An antibody Fv against shikimate dehydrogenase

The surface this antibody covers on shikimate dehydrogenase from Bacteroidota runs from the end of a helix, across adjacent strands, to a group of loops and short helical segments. It mixes exposed hydrocarbon with acidic side chains and backbone groups available for hydrogen bonding.

Target sequence: MAAGSATVVQPVADGDQQGIIQALVLGTGGASKAVCFGLEQLGVPYVCVSRTPGPDRLTYEALTADLYQSHRLIVNTTPLGMSPKTETCPPLDYDRLGEGYLLFDLVYNPAMTRFLNEGAVRGALVKNGLEMLHLQAEAAWAIWQG

Starting Fv: VH: EVQLQESGPSLVKPSQTLSLTCSVTGDAILVDALSWIRKFPGNKLEYMGYINLLDFTNYHPSLKSRISITRDTSKNQHYLQLSSVTTEDTATYYCANTQRGYWGEGTLVTVSA VL: DIVLTQSPATLSVTPGDSVSLSCRASQSIGSNLHWYQQKSHESPRLLIKYAFLLRSGIPSRFSGSGSGTDFTLSINSVETEDFGMYFCQQIKRNHPTFGGGTKLEIK

A model of the two together, with the target as the first chain:
């Protein structure tokens, strides 16, 4: 199992007003529904993002600066960036990403998608779908707590 | 689809421990993470805390010394304990998965001598 | 704690009127605000997520707006089933907090 971050599962000190960890889930298909189910079991609020408008989702253009700031976990469930179309990526405003962000890409071929690379060069932590396949729910939660 | 139902005593004396059970029926895996929320007389709502599928809890700071939220997955039950109650703890208590919009019917607990 | 102040406390209207309910946060929460409805003898019902995202199944006469500290829930042409309590909730910081509520009642 790939070691996640050195995330320590420790109680938060009394009285701290910590931000609630929230997620953007990119895509609305079957893979997206599986990710959303896992986030619900972890108690992580999320919003789905799609290129097309619809109920219970935002378009990429509707994402505001404050939504990026509050949703530091970003999960790509779309096929964008998958071989052979490796030049594609979700149309996020990547200049808003950086340290304190964690990007998961369910695409694992290539191992470093454009989505992940755009985040990594700005200081985000990145993981691909192969690493997610090796993680258990406890490890994923521990990463978010740390 | 899932149903949540709170149960427990409707009357508790001051200084005792209030103990409630939230029973989950149907697709119980949809509500592994549950919150407890109470509504006071006067219609004020208070988020009390939650427990997730990893048994991590987060409690309202004003309740932290008196509250315990636990669960038993083999019984599909979640539990709330609130110690050292006073009349100010009189409220309708709900268990809920607020992300999915599943709420129990609520149970009124009166704290009175 | 982030305090949410809802106004007015009570709003008396006739069915068919259009109304706006206010929620003000003690500090900026961006769009991290949900709106709930609670009718008599019912549990709360989520109407709007993230200030403006209407939940599937909620009538389009409901809408939300605002960001930062000032938020509005609007109901175009109130129907008889809309009377009840309305609560805002912030989810920016632990612990999530609720506003004091606005009672929407028949005039």
């Amino acid at each position: 199992m790939a070691a996640g971050s050195a995330t320590v599962v420790q109680p938060v000190a009394d009285g701290d007003q910590q931000g609630i960890i929230q997620a953007l889930v990119l895509g609305t298909g079957g893979a997206s529904k599986a990710v959303c189910f896992g986030l619900e079991q972890l108690g992580v609020p999320y919003v789905c993002v799609s290129r097309t408008p619809g109920p219970d989702r935002l378009t990429y253009e509707a994402l505001t600066a404050d939504l990026y700031q509050s949703h530091r976990l970003i999960v790509n469930t779309t096929p964008l960036g998958m071989s052979p179309k490796t030049e594609t990526c979700p149309p996020l405003d990547y200049d808003r990403l950086g340290e304190g962000y964690l990007l998961f890409d369910l695409v694992y071929n290539p191992a470093m998608t454009r989505f992940l690379n755009e985040g990594a060069v700005r200081g985000a932590l990145v993981k691909n779908g192969l690493e997610m396949l090796h993680l258990q729910a406890e490890a994923a939660w521990a990463i978010w707590q740390g | 689809e899932v149903q949540l139902q709170e149960s427990g005593p409707s009357l508790v004396k001051p200084s005792q421990t209030l103990s409630l059970t939230c029973s989950v029926t149907g697709d119980a895996i949809l509500v592994d993470a549950l919150s407890w929320i109470r509504k006071f007389p006067g219609n004020k709502l208070e988020y009390m805390g939650y427990i997730n599928l990893l048994d991590f809890t987060n409690y309202h700071p004003s309740l932290k010394s008196r509250i315990s939220i636990t669960r038993d997955t083999s019984k599909n039950q979640h539990y709330l304990q609130l110690s050292s109650v006073t009349t100010e703890d009189t409220a309708t208590y709900y268990c809920a998965n607020t992300q999915r919009g599943y709420w129990g019917e609520g149970t009124l607990v009166t704290v009175s001598a | 704690d982030i305090v949410l102040t809802q106004s007015p406390a009570t709003l008396s209207v006739t069915p068919g009127d259009s109304v706006s309910l206010s929620c003000r946060a003690s500090q900026s929460i961006g769009s991290n605000l949900h709106w709930y409805q609670q009718k008599s003898h019912e549990s709360p019902r989520l109407l709007i997520k993230y200030a403006f995202l209407l939940r599937s199944g909620i009538p389009s006469r409901f809408s939300g707006s605002g960001s930062g500290t000032d938020f509005t829930l609007s109901i175009n042409s109130v129907e008889t089933e809309d009377f009840g309590m309305y609560f805002c909730q912030q989810i920016k910081r632990n612990h999530p907090t609720f506003g004091g509520g606005t009672k929407l009642e028949i005039k």

The structures here are modeled, so every effect on binding is a prediction and not a measurement. Numbering is sequential along each chain. Antibody residues are marked VH or VL, and unmarked residues belong to the target.

Initially, VH covers the helix end from F37 to L42. VL spans the loop around I20, the strand residues Q22 and V47, and the stretch from D56 to H71. Each trial modifies the parent sequence, meaning the best design so far.

The first trial combines VH R100→N with VL S56→R. The arginine forms a salt bridge with E40, and the serine's backbone hydrogen-bonds to D56. Predicted binding is much weaker, and the parent sequence stays. The model cannot place the variant reliably. Losing the charge pair is a plausible cause, since asparagine is short and neutral, but the VL substitution may contribute.

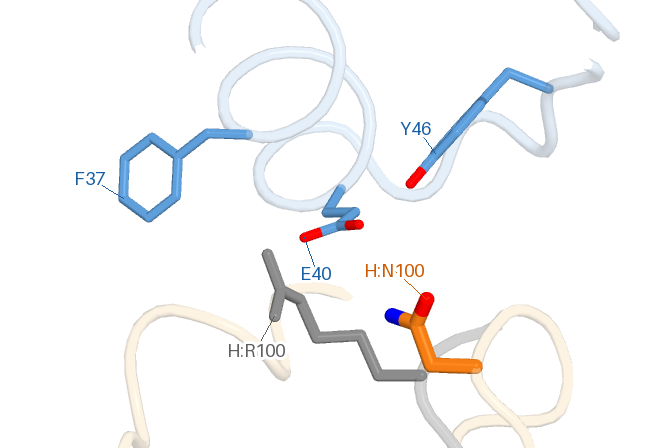
VH R100→N near F37, E40 and Y46, with the old side chain gray, the new one orange and target residues blue. These views use one predicted model apiece and draw its polar contacts as dashes; some don't hold up in repeat predictions, and the text doesn't count them.

The second trial makes VH I29→S and VL K92→L. The isoleucine rests against F37, while the lysine shares a backbone hydrogen bond with I20. The pair is computed to be favorable and enters the parent sequence. VH S29 only grazes F37 and Q41, and VL L92 keeps the backbone bond. Elsewhere, VH L53 reaches Q136 and VH F56 meets A140 and W144, although VL S56 loses its bond to D56. A small shift in fit may explain the gain.

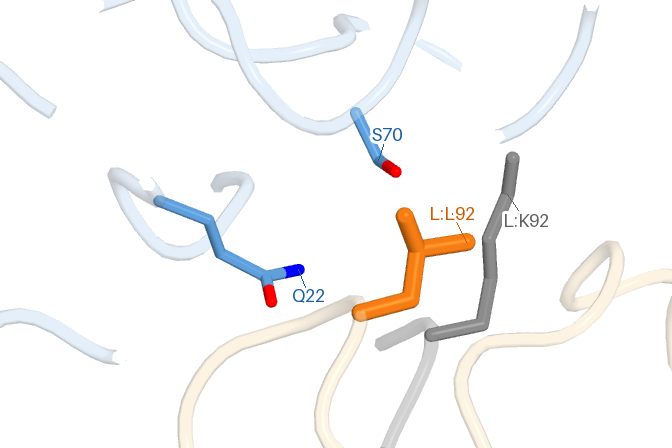
VL K92→L beside Q22 and S70.

The third trial tests VH S29→R and VL R55→H. The serine lies at the fringe of F37 and Q41, and the arginine just brushes D56. Predicted binding is essentially unchanged, so neither is kept. VH R29 remains peripheral. VL H55 hydrogen-bonds to D56, as do the backbones of its two neighbors, but VH F56 leaves A140. Extra bonds at an exposed edge may do little more than replace bonds to water.

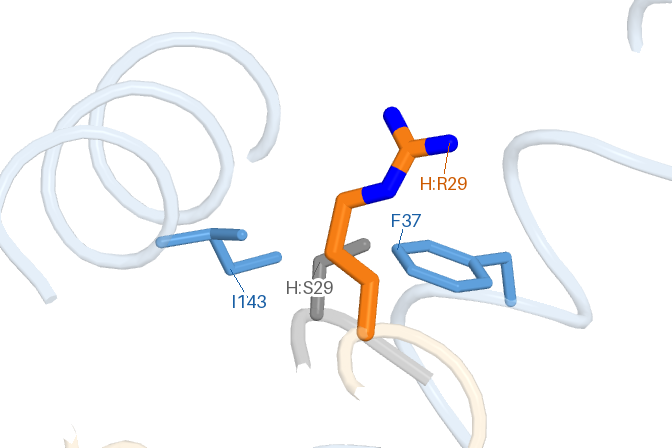
VH S29→R with F37 and I143.

In the fourth trial, VH L54→D accompanies VH N58→L. The leucine sits against L42, and the asparagine makes glancing contact with I143. This combination is computed to be strongly unfavorable and is dropped. No dependable complex emerges. A carboxylate beside L42 would shed water without finding a partner, which could explain the loss, though the two effects are not separated.

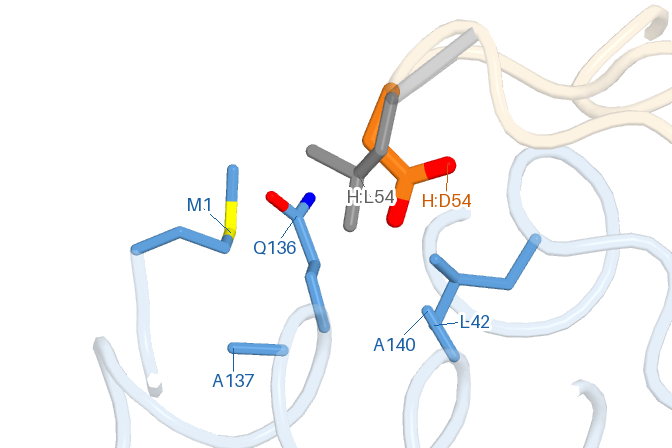
VH L54→D, overlaid on the parent pose, near L42, Q136, A137 and A140.

The fifth trial pairs VH N52→E with VH Q99→A. The asparagine contacts L42 and hydrogen-bonds to its backbone, while the glutamine lies along E40 and bonds to the backbone of V44. Predicted binding is far weaker, and both are rejected. The binding geometry becomes uncertain. Both amides can donate hydrogen bonds to backbone carbonyls, which neither a glutamate nor an alanine side chain can normally do.

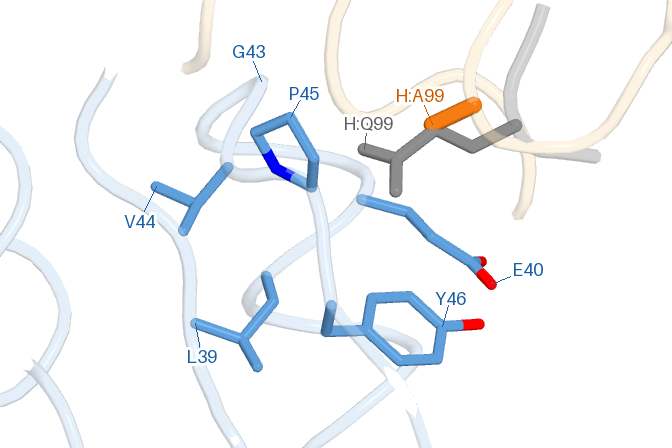
VH Q99→A, overlaid on the parent pose, with E40, V44 and neighboring target residues.

The sixth trial introduces VH L30→V and VL Y50→H. The leucine touches F37 and bonds to Q41 through its backbone. The tyrosine hydrogen-bonds to Q22 and H71 and lies against V47 and H71. Weaker binding is predicted, leaving the parent sequence in place. VH V30 retains its contacts. VL H50 keeps both hydrogen bonds and the V47 contact but leans on L67 instead of H71, and VH L53 loses Q136. The smaller side chains may fill the interface less well.

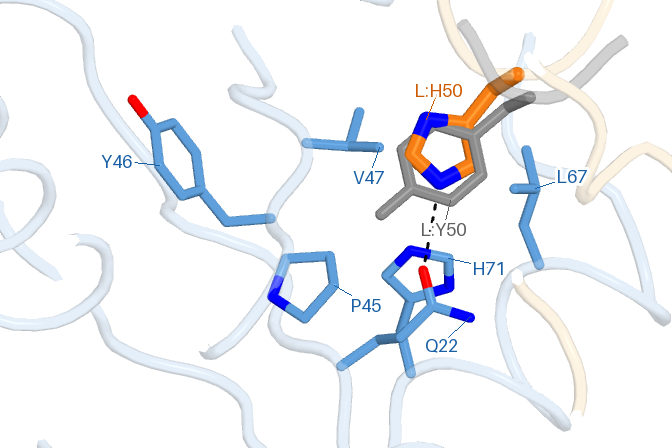
VL Y50→H among Q22, V47, L67 and H71.

The seventh trial makes VL R55→Y, at the edge of D56, and VL P96→A, where the proline meets I20. The result is computed to be highly unfavorable and is set aside. The variant has no trustworthy placement. Proline both covers I20 and restricts the shape of its loop, so its removal could be costly, although the tyrosine may also interfere.

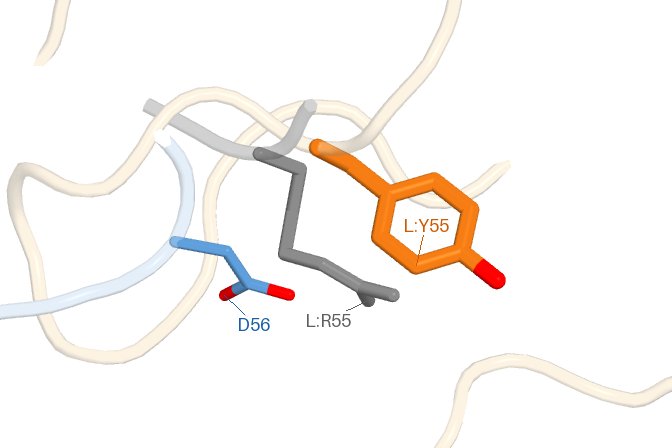
VL R55→Y, overlaid on the parent pose, beside D56.

The eighth trial joins VH N58→V to VL N32→H. The first asparagine skims I143, and the second hydrogen-bonds to Q22 and S70. Predicted binding is much weaker, so neither advances. The modeled arrangement is unreliable. A histidine ring may be unable to bridge the two polar partners as the amide does. However, both trials that make VH position 58 hydrophobic fare poorly, so that site is also suspect.

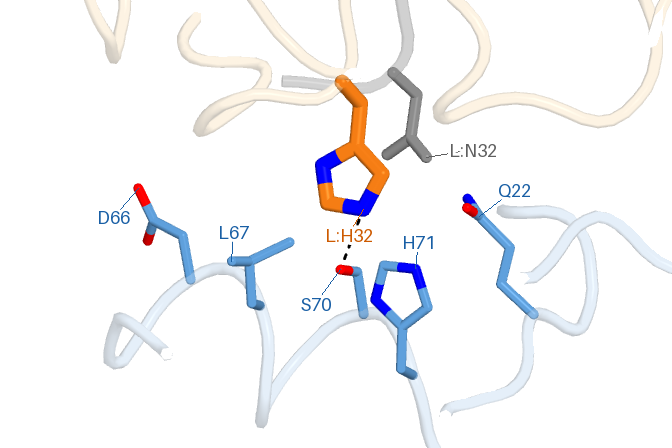
VL N32→H near Q22, S70 and H71.

The ninth trial combines VL F52→Y and VL P96→S, whose original side chains contact L58 and I20, respectively. The computed effect is strongly unfavorable, and the parent sequence stands. Again the complex is poorly defined. A second loss involving VL P96 strengthens the case for proline, though the added tyrosine hydroxyl could also be awkward beside L58.

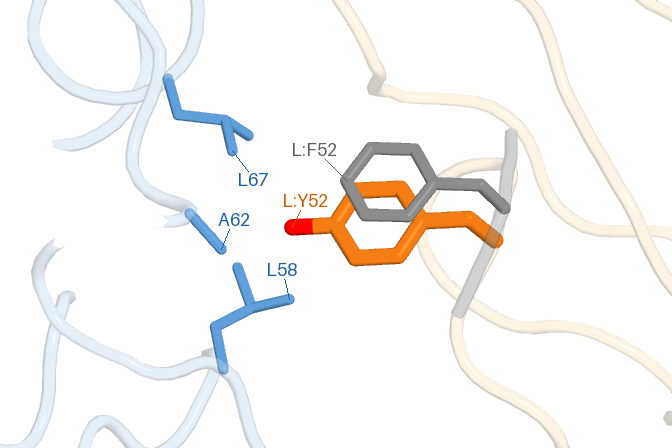
VL F52→Y, overlaid on the parent pose, with L58, A62 and L67.

The tenth trial tests VH L54→F, which contacts L42, and VL L54→H, which lies marginally against D56. Predicted binding stays about level, and neither is adopted. VH F54 keeps L42 and reaches A137, E138, A140 and W141, while VL H54 gains a backbone bond to D56. Meanwhile, VH loses contacts with Q136 and A140 at other positions, and the salt bridge between VL K49 and D56 disappears. The gains and losses may cancel.

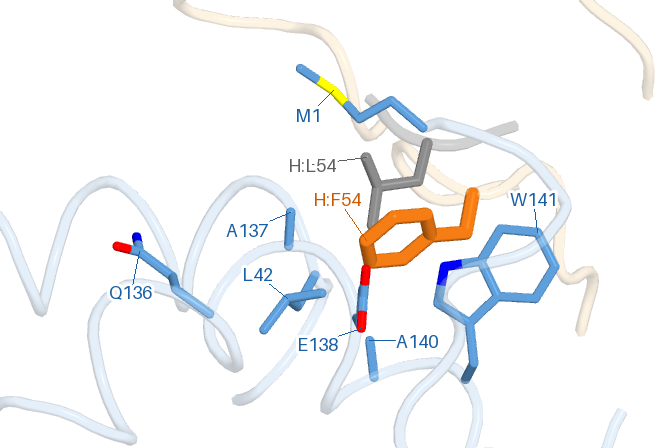
VH L54→F among L42, A137, E138, A140 and W141.

The eleventh trial makes VH D32→G and VH L53→I. Both original residues touch Q41 and bond to it through their backbones, and the leucine also contacts L42 and Q136. Predicted binding is stronger, and both substitutions are carried forward. VH G32 makes little contact, and VH I53 holds only Q41. Nearby, the VH S29 backbone bonds to Q41 in place of VH L30, and VH A33 switches from Q41 to the backbone of E40. VL S56 regains its bond to D56. Glycine may let the loop resettle while removing a negative charge near E40, but either substitution could be responsible.

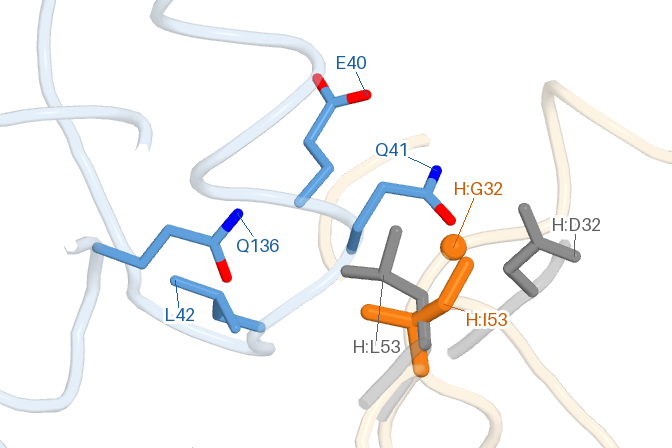
VH L53→I and VH D32→G with E40, Q41, L42 and Q136.

The twelfth trial pairs VH I53→L, at Q41, with VL S31→Y, where the serine hydrogen-bonds to D66 through both side chain and backbone. The pair is computed to be very unfavorable and is discarded. VH L53 preserves the Q41 contacts. VL Y31 lies against T64 and L67 without the D66 bonds, and VL N94 loses contact with I20. The bulky ring may displace VL, though the leucine may share the blame.

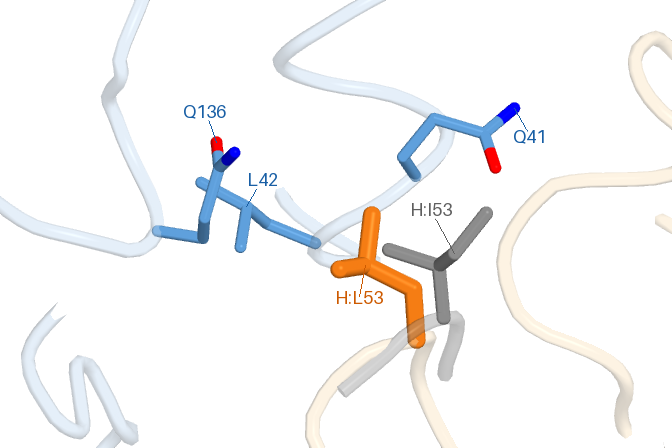
VH I53→L near Q41, L42 and Q136.

The thirteenth trial introduces VH G101→D and VL S31→N. The glycine has no consistent target contact, and the serine bonds to D66. Stronger binding is predicted, and this variant becomes the parent sequence. VL N31 hydrogen-bonds to T64 while resting against D66, suggesting that a compact polar group suits this site. VL L53 loses contact with D56. VH D101 makes no lasting contact either, so the contacts do not explain any contribution it makes.

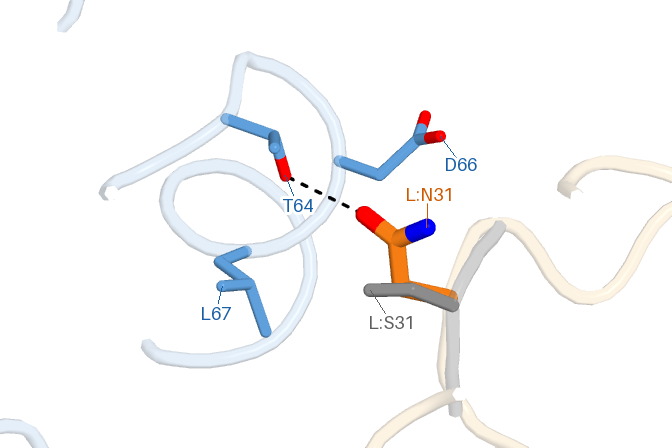
VL S31→N with T64, D66 and L67.

The fourteenth trial combines VH I53→L with VL I91→Y. The VH isoleucine holds Q41, and the VL isoleucine's backbone bonds to Q22. Predicted binding is far weaker, and the parent sequence is retained. VH L53 again keeps its contacts, while VL Y91 meets I20 and P45 but loses the Q22 bond. VH contacts also rearrange, with VH A33 releasing E40. The tyrosine may be too large, but the leucine appears in two large losses and cannot be cleared.

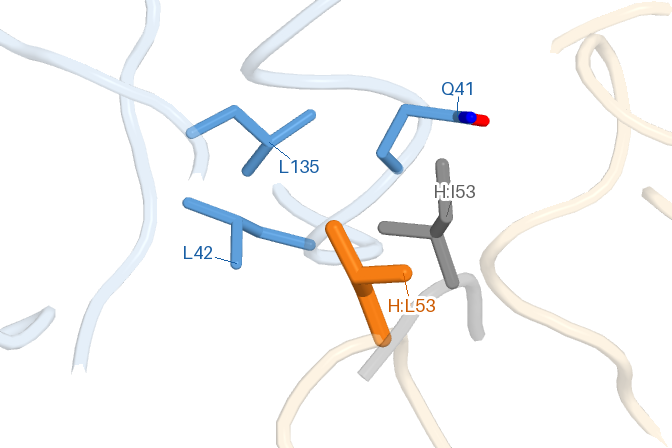
VH I53→L beside Q41, L42 and L135.

The best design comes from the thirteenth trial and carries VH I29→S, D32→G, L53→I and G101→D, with VL S31→N and K92→L. Its modeled interface is well defined, and its predicted binding is much stronger than that of the starting Fv.

Final Fv: VH: EVQLQESGPSLVKPSQTLSLTCSVTGDASLVGALSWIRKFPGNKLEYMGYINILDFTNYHPSLKSRISITRDTSKNQHYLQLSSVTTEDTATYYCANTQRDYWGEGTLVTVSA VL: DIVLTQSPATLSVTPGDSVSLSCRASQSIGNNLHWYQQKSHESPRLLIKYAFLLRSGIPSRFSGSGSGTDFTLSINSVETEDFGMYFCQQILRNHPTFGGGTKLEIK

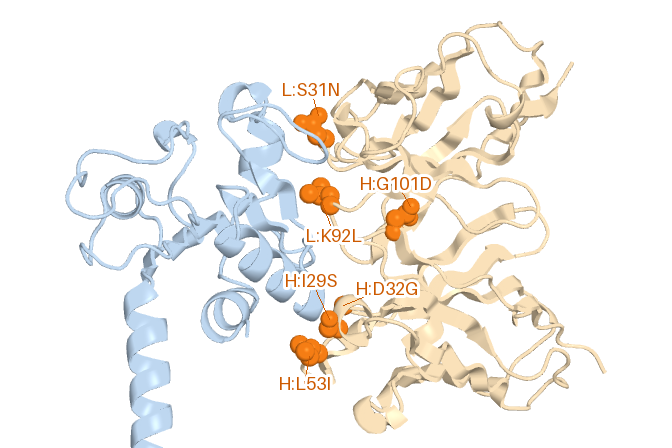
The final complex, with the target pale blue, the Fv pale orange and the side chains that differ from the start as orange spheres.

Because every trial changes two residues, preferences at individual positions remain inferences. At the helix end, the predictions favor a positive charge at VH R100 for E40, an amide at VH N52 for the L42 backbone with another at VH Q99, and a hydrophobic side chain at VH position 54 against L42. VH G32 and VH I53 are favored together, with backbone bonds from VH S29, A33 and I53 securing E40 and Q41.

On the VL side, the predictions favor compact polar groups at VL N31 and VL N32 for T64, Q22 and S70, aromatic rings at VL Y50 and VL F52 over V47, L58 and L67, and VL P96 against I20. The backbones of VL I91, L92 and N94 hold Q22, I20 and Q18. The models argue against a negative charge beside L42, hydrophobic replacements for VH N58 and tyrosine at VL position 31 or 91, and they show no net benefit from the variants that add bonds around D56.